# Side-chain replacements in a minibinder against the exodeoxyribonuclease VII small subunit

The site on the exodeoxyribonuclease VII small subunit from Flammeovirgaceae posed a problem of mixed chemistry. Its helices displayed leucines and valines among glutamates, glutamines and lysines, so a binder had to cover a long hydrophobic surface while accommodating the polar groups beside it. The starting point was a 78-residue minibinder that met this surface with two helices.

Target sequence: MKEFMGKQKEKISYESALKELEEIQLALEQNEVPVDELSEKVKRANFLLEYCQDLLHKTEEDVNKILNREGK

Starting binder: DDDDDDIDLLKLIAQIVLRAAILAIKFALRVINSPRGGDPDTIDAISSALRAVRQILNGAINATEIILKKLKKKKKKQ

Predicted starting complex, target first:
């Protein structure tokens, strides 16, 4: 059971999401996105932005808990 | 019609929106990864910075959703 945990772990990370967003932005800037692919690229970017937003929400909650505990 | 100009505009808006979001994400990483003390003023500043970044990301999410809706309409028009 423990050995399974070390094998195939690939997760979207905050930095990986940032890298992919940069690739999409660069492709748009260089006119490398055909009209038929534009919707798909924007949809992917929207997903990555929501992922980052969710991670920042959790981080902000953790920071706010520290502020709350200061008074006790 | 004016559909080609609209698609060029949507591409430009997407570029600008994503660039702003990327800069905000990089700033948030810097804030999160900085070594900091635990005093209330520093923690409050971190919380405010993260909130500002989240507002920028929220705007970018809304803008990309609007772009997607406009792209769907253009595929159905003649």
């Amino acid at each position: 059971m423990k050995e399974f945990m070390g094998k195939q772990k690939e997760k979207i990370s905050y930095e990986s999401a940032l890298k992919e967003l940069e690739e999409i932005q660069l492709a748009l800037e260089q006119n490398e996105v055909p009209v038929d692919e534009l919707s798909e690229k924007v949809k992917r970017a929207n997903f990555l932005l929501e992922y980052c937003q969710d991670l920042l929400h959790k981080t902000e909650e953790d920071v706010n808990k520290i502020l709350n505990r200061e008074g006790k | 019609d004016d559909d080609d100009d609209d698609i060029d505009l949507l591409k430009l808006i997407a570029q600008i929106v994503l660039r702003a979001a990327i800069l905000a994400i990089k700033f948030a990483l810097r804030v999160i990864n900085s070594p900091r003390g635990g005093d209330p003023d520093t923690i409050d500043a971190i919380s405010s910075a993260l909130r500002a970044v989240r507002q920028i990301l929220n705007g970018a999410i809304n803008a990309t959703e609007i772009i997607l809706k406009k792209l769907k309409k253009k595929k159905k028009k003649q």

All structures and binding effects reported here were predicted by computation, and none was measured. In each trial, a script made replacements in the incumbent, the best design so far. Replacements always refer to the binder, and target residues are marked as such.

## Polar contacts along both helices

Trial 1 made A14H/R51W/E65S. On helix 1, A14 had grazed target L28; on helix 2, R51 had formed a salt bridge with target E60, and E65 had sat near the like-charged target E50. Against the starting design, predicted binding was far worse. The binder shifted, H14 and S65 found no steady partner, and W51 only brushed target Q25. The lost salt bridge or the added bulk may have outweighed any relief of repulsion.

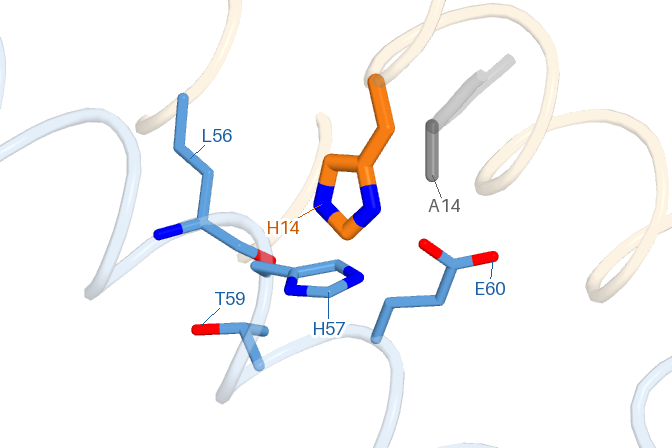
A14H near target L56, H57, T59 and E60, with the old binder laid onto the new pose (old side chain gray, new orange, target residues blue). The close-ups each come from a single predicted structure, whose polar contacts are dashed; a bond that most other predictions lack is treated as absent in the text.

Trial 2 made R19H/A28M/R54K. R19 had rested on target Q25 and A28 on target L56, while R54 had lain across target Q53, L56 and H57, hydrogen-bonding to H57 and pairing with target E60. With these replacements in place, the binder was predicted to bind far more loosely. No reliable pose emerged. Lysine possibly could not reproduce the network of arginine's broad guanidinium group.

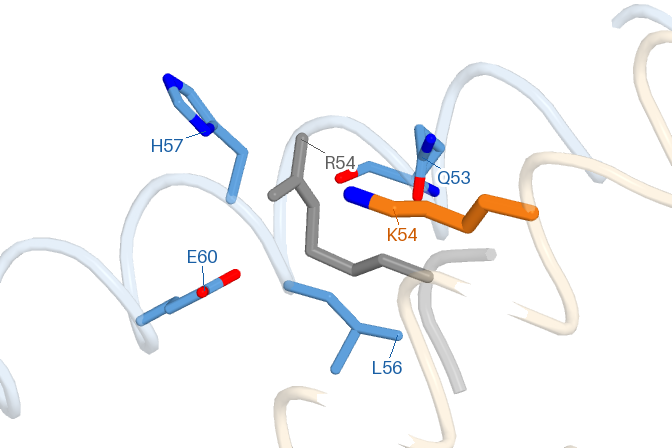
R54K with target Q53, L56, H57 and E60, the variant laid onto the earlier pose.

Trial 3, R19T/R51H/E65L, revisited the residues facing target Q25, E60 and E50, respectively. Computed affinity afterwards was greatly reduced. The binder could not be placed with confidence, so no contacts were available to explain the loss.

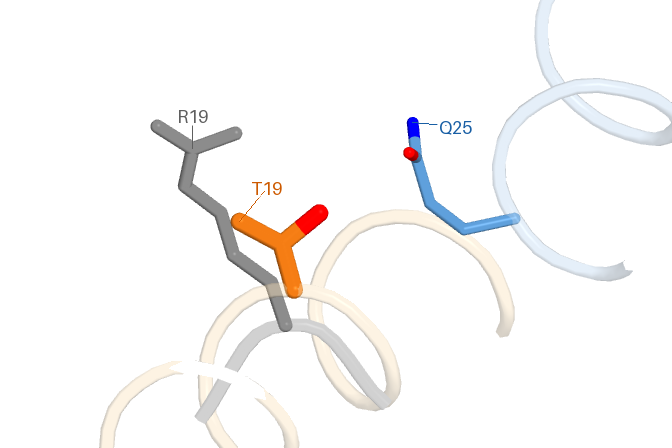
R19T beside target Q25.

Trial 4 made Q15I/I43L/N58S. Q15 had touched target L28 and E29, hydrogen-bonding to the former's backbone; I43 had met target I66 and L67; N58 had grazed target Q53. The variant's predicted affinity was higher, and it became the incumbent. I15 kept the packing without the hydrogen bond, L43 also reached target V63, and S58 hydrogen-bonded to target Q53. Binder K11 moved its hydrogen bond from target V33 to N31. Better hydrophobic coverage plausibly helped, although no replacement was tested alone.

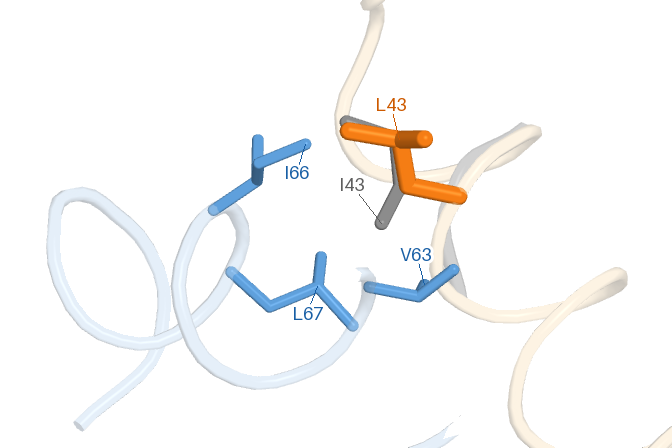
I43L with target V63, I66 and L67.

## The hydrophobic face and its borders

Trial 5 made K26N/L57A/A60F. K26 had contacted target L18 and paired with target E22, L57 had lain against target C52 and Q53, and A60 had brushed target L49. Relative to the incumbent, modelled binding was far worse, with no dependable pose. Lost charge pairing, a cavity at position 57 or crowding at position 60 could each have contributed.

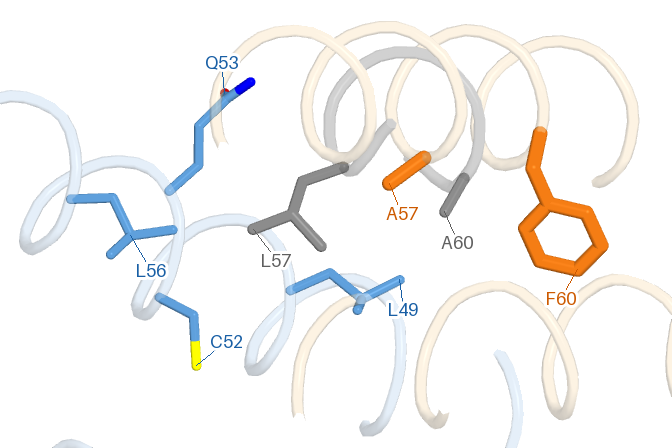
L57A/A60F with target L49, C52, Q53 and L56, the variant laid onto the earlier pose.

Trial 6 made I46F/S47Y/I61K on helix 2. I46 had grazed target V63, S47 had hydrogen-bonded to target N64, and I61 had covered target L49, E50 and Q53. So altered, the binder was expected to bind more loosely. F46 had no lasting contact, Y47 traded the hydrogen bond for packing against target E60, and K61 packed only against target E50. The larger side chains apparently fitted less well.

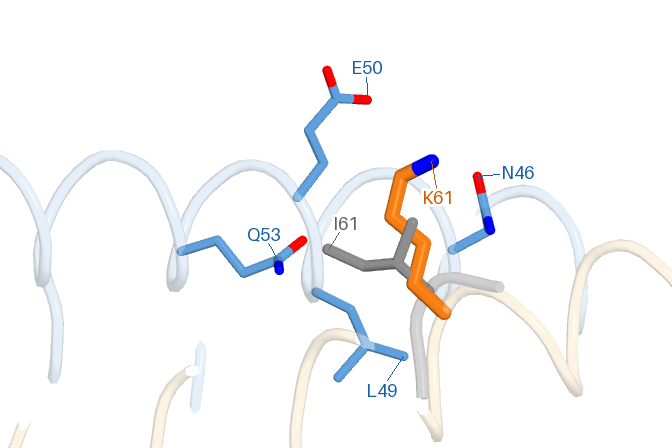
I61K with target N46, L49, E50 and Q53.

Trial 7 made I22R/L50N/L68Q. I22 had nestled among target L18, L21, E22 and Q25, L50 against target T59 and E60, and L68 against target S39 and K43. Predicted affinity fell sharply. R22 formed a salt bridge with target E22, but binder K26 lost its own. N50 made only glancing contact, and Q68 retained only target K43. An exchanged salt bridge probably offered little compensation for reduced hydrophobic packing.

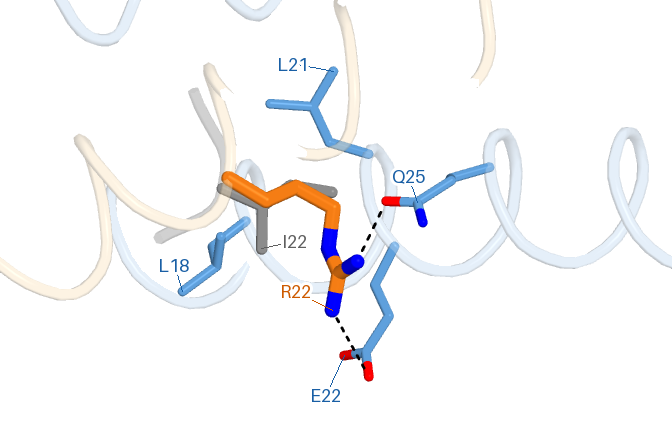
I22R with target L18, L21, E22 and Q25.

Trial 8 made A14M/L43F/I61L. A14 had skimmed target L28, L43 had covered target V63, I66 and L67, and I61 had spanned target L49, E50 and Q53. Computed affinity was lower than the incumbent's. M14 reached target L28 and V42, F43 kept the same partners, and L61 packed against target N46 in place of Q53. Binder K11 and L18 each lost some packing, suggesting that the new shapes disturbed the surrounding fit.

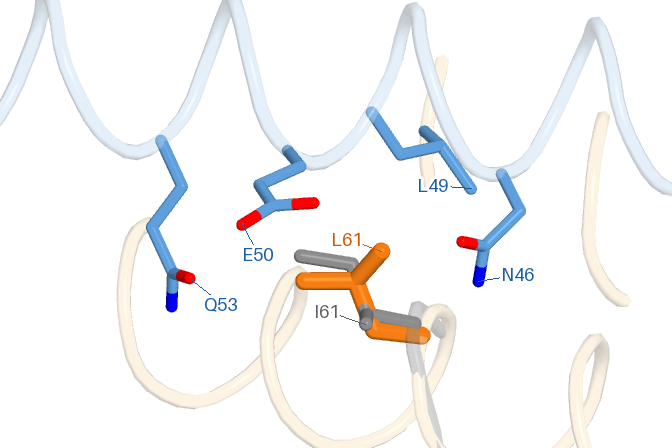
I61L with target N46, L49, E50 and Q53.

Trial 9 made A21K/R36V/L68M. A21 had lightly touched target L49, the loop residue R36 had lacked a steady partner, and L68 had met target S39 and K43. Against the incumbent, predicted binding was far worse, and the pose was uncertain. A long, charged side chain beside target L49 was one possible cause.

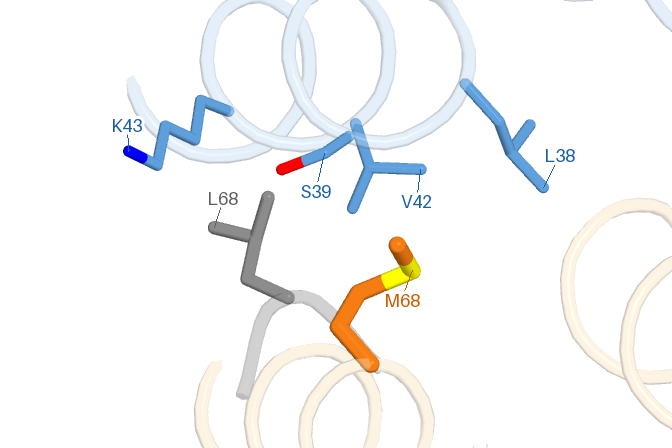
L68M with target L38, S39, V42 and K43.

## The ends of the interface

Trial 10 made K11L/I25A/D44K. K11 had touched target L28 and L38 and hydrogen-bonded to target N31; I25 had contacted target Y14, L18 and C52; D44 had grazed target L67. With these replacements, the binder was predicted to bind about as before, and the incumbent was retained. L11 kept the packing without the hydrogen bond, A25 lost target C52, and K44 settled against target L67. New salt bridges from binder R51 and K75 to target E60 and D36 may have offset the losses.

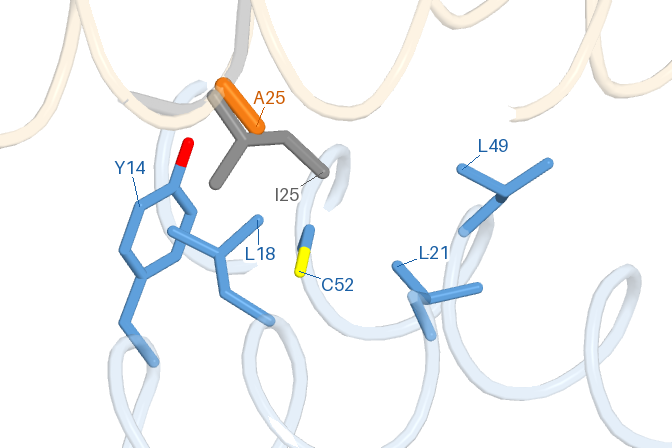
I25A with target Y14, L18, L21, L49 and C52.

Trial 11 made D44M/I46W/S47D early in helix 2. D44 and I46 had brushed target L67 and V63, respectively, and S47 had hydrogen-bonded to target N64. Modelled affinity afterwards was reduced. M44 remained peripheral and W46 packed against target T59 and V63, but binder L43 lost its contact with that valine. D47 gave up the hydrogen bond and lay near target E60, so repulsion likely added to the cost of displaced packing.

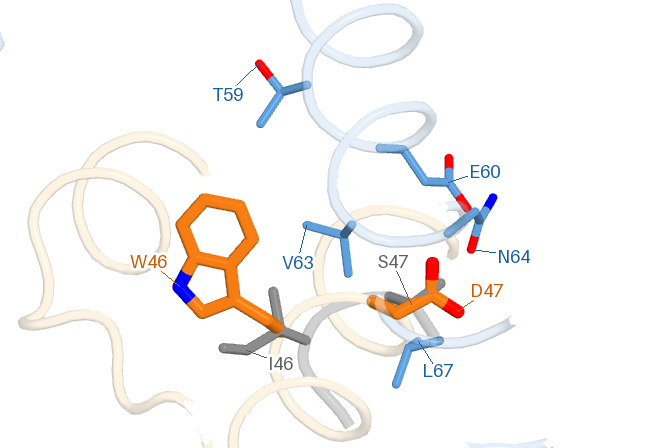
S47D/I46W with target T59, E60, V63, N64 and L67.

Trial 12 made D8R/L29K/L68I. D8 had made no steady contact, L29 had rested on target Y14 and E15, and L68 on target S39 and K43. Predicted affinity was higher than the incumbent's, and this variant took its place. R8 remained unengaged, K29 kept the packing and added a salt bridge to target E15, and I68 contacted target V42 and K43. Charge pairing and a more hydrophobic partner at position 68 were both plausible, unseparated causes.

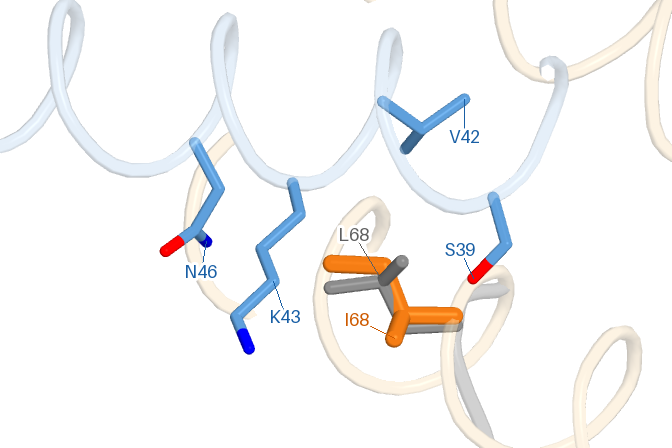
L68I with target S39, V42, K43 and N46.

## The central stretches of both helices

Trial 13 made D44Y/R54M/I61K. D44 had grazed target L67, R54 had bonded to target H57 and E60, and I61 had covered target L49, E50 and Q53. Compared with the incumbent, computed binding was worse. Y44 stayed marginal, and K61 exchanged packing against target Q53 for a hydrogen bond. M54 preserved the packing but lost arginine's side-chain bonds, which probably mattered even though binder R51 took up the pairing with target E60.

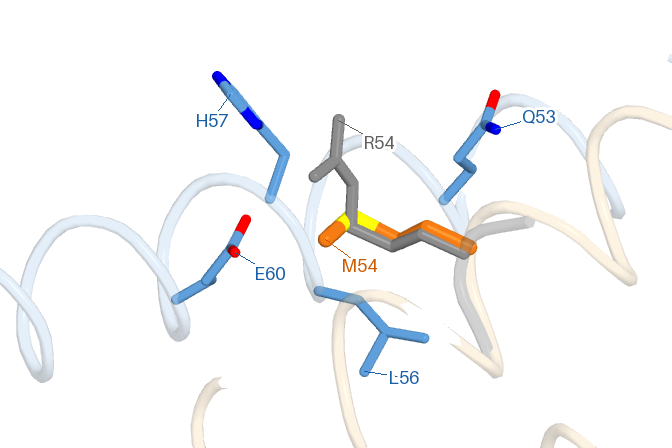
R54M with target Q53, L56, H57 and E60.

Trial 14 made L57Y/T64K/I68W. L57 had met target C52 and Q53, T64 had touched target V42 and hydrogen-bonded to target N46, and I68 had met target V42 and K43. Carrying these replacements, the binder was expected to bind far more loosely. No trustworthy pose was found. Enlarging three side chains on one face may have prevented helix 2 from seating.

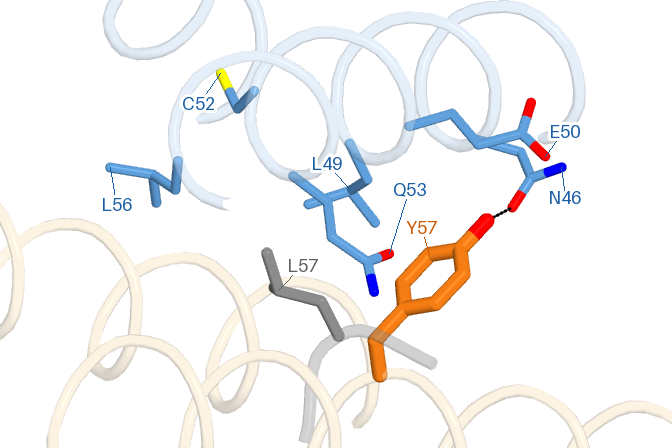
L57Y with target L49, C52, Q53 and L56 among the surrounding residues.

Trial 15 made R19L/I25V/K26L on helix 1. R19 had leaned on target Q25, I25 on target Y14, L18 and C52, and K26 had paired with target E22. Predicted affinity dropped steeply. L19 reached target Q25 through a backbone hydrogen bond, V25 kept its partners, and L26 touched target L18 without the salt bridge. Because alanine at position 25 had been tolerated in trial 10, removal of the basic residues seemed the likelier cause.

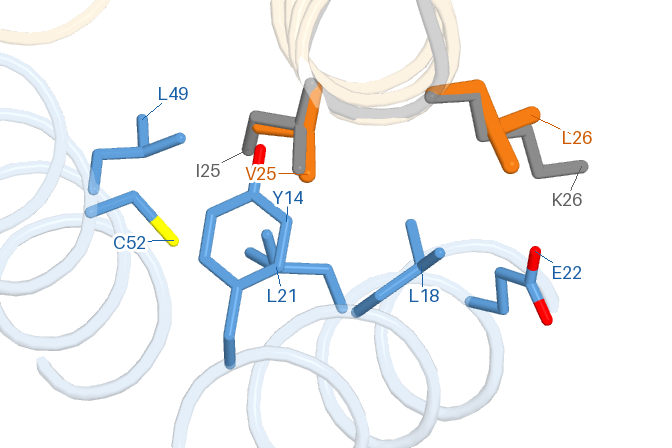
I25V/K26L with target Y14, L18, L21, E22, L49 and C52.

Trial 16 made L18F/A21L/I25N. Binder L18 had contacted target Q25 and A45, A21 had skimmed target L49, and I25 had met target Y14, L18 and C52. Modelled affinity was far lower than the incumbent's, and the binder's placement was unresolved. Crowding at positions 18 and 21, or a polar amide in hydrophobic surroundings, could have been responsible.

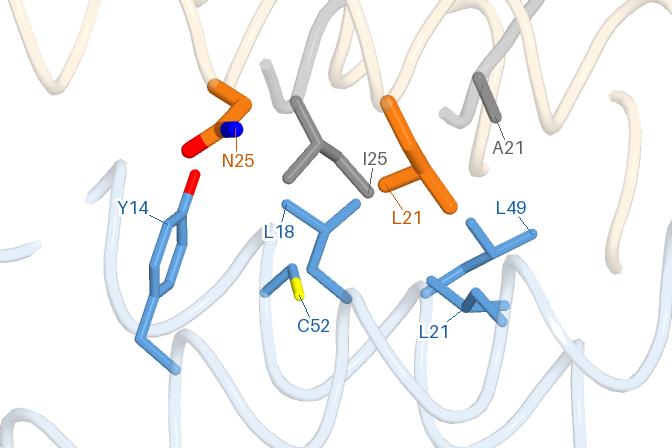
I25N/A21L with target Y14, L18, L21, L49 and C52, the variant laid onto the earlier pose.

Trial 17 made L50N/R54V/L57F on successive turns of helix 2. L50 had engaged target T59 and E60, R54 target Q53, L56, H57 and E60, and L57 target C52 and Q53. Against the incumbent, predicted binding was far worse, with no reliable pose. The helix presumably lost both its fit and its central polar bonds.

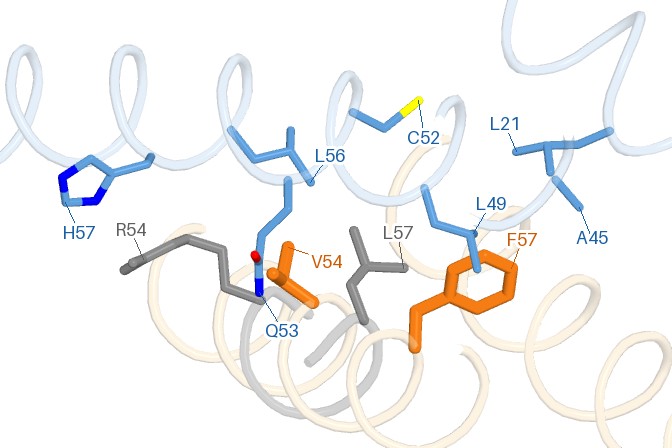
R54V/L57F with target L49, C52, Q53, L56 and H57, the variant laid onto the earlier pose.

Trial 18 made R19N/S47M/R54T. R19 had touched target Q25, S47 had bonded to target N64, and R54 to target H57 and E60. Once these were replaced, the binder was predicted to bind far more loosely. It shifted: N19 only grazed target Q25, M47 met target L56 and H57, and T54 met target E50 and Q53. Binder L43 left target I66 and L67, suggesting that the original polar contacts had helped align helix 2.

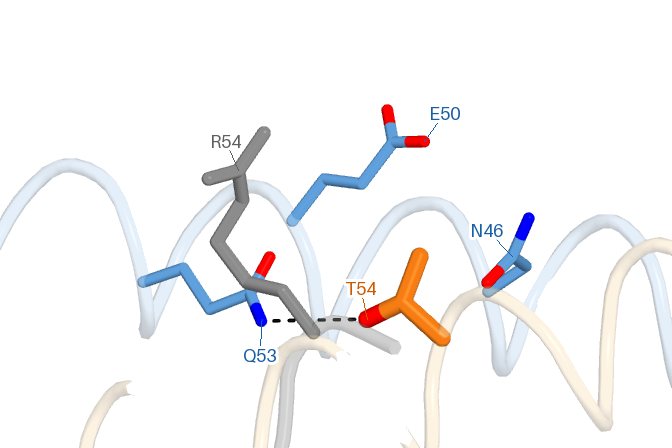
R54T with target N46, E50 and Q53, the old binder laid onto the new pose.

Trial 19 made R19K/R54F/I61A. R19 had rested on target Q25, R54 had held target H57 and E60, and I61 had covered target L49, E50 and Q53. Computed affinity was far lower than the incumbent's. K19 gained a salt bridge to target E29, but F54 now lay against target N46 and E50, and A61 against target V42. These new partners suggested that helix 2 had slipped along the site.

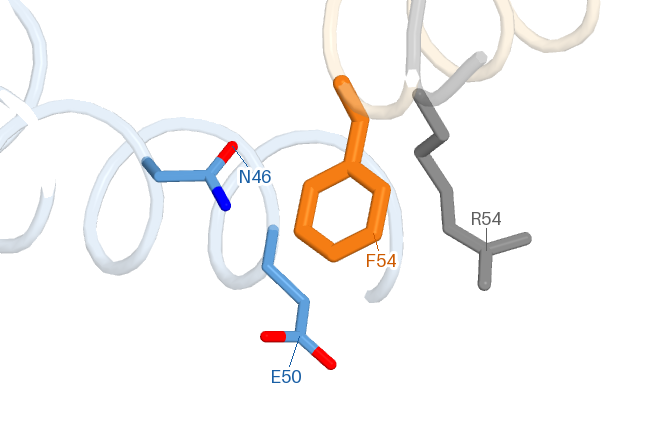
R54F with target N46 and E50, the old binder laid onto the new pose.

## The whole interface

The best design was that of trial 12, combining Q15I/I43L/N58S with D8R/L29K/L68I. Its predicted binding was far better than that of the start, and its interface was modelled with confidence.

Final binder: DDDDDDIRLLKLIAIIVLRAAILAIKFAKRVINSPRGGDPDTLDAISSALRAVRQILSGAINATEIIIKKLKKKKKKQ

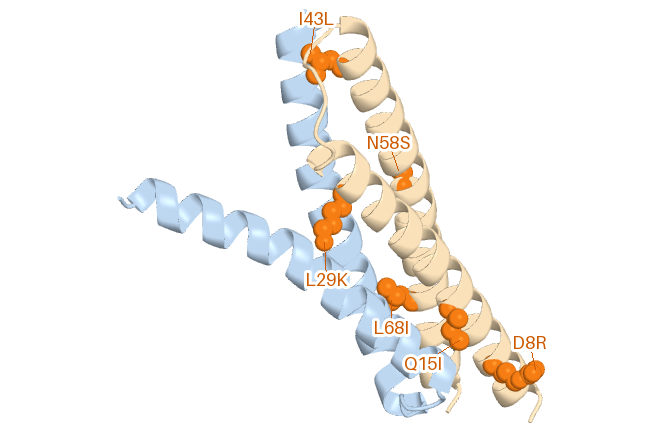
The final complex, with the target pale blue, the binder pale orange and side chains differing from the start as orange spheres.

The predictions favored a binder with a medium-sized aliphatic face: I15, L18 and I22 on helix 1, and L43, L50, L57, I61 and I68 on helix 2. They also favored basic residues that both packed and met a target glutamate, namely K26 with target E22, K29 with target E15 and R54 with target E60. Small hydroxyl residues at positions 47 and 64 suited target N64 and N46. Every variant replacing R19, R54, L57 or I61 fared worse, whereas positions 11, 25 and 44 tolerated one joint change. Because replacements always came in threes, these assignments remained inferences.

The predictions disfavored new aromatic bulk on the contact face, enlargement of binder A14 or A21, asparagine at position 50, lysine at position 61 and an acid beside target E60. They favored modest changes that extended packing or added a complementary charge while leaving the central contacts in place.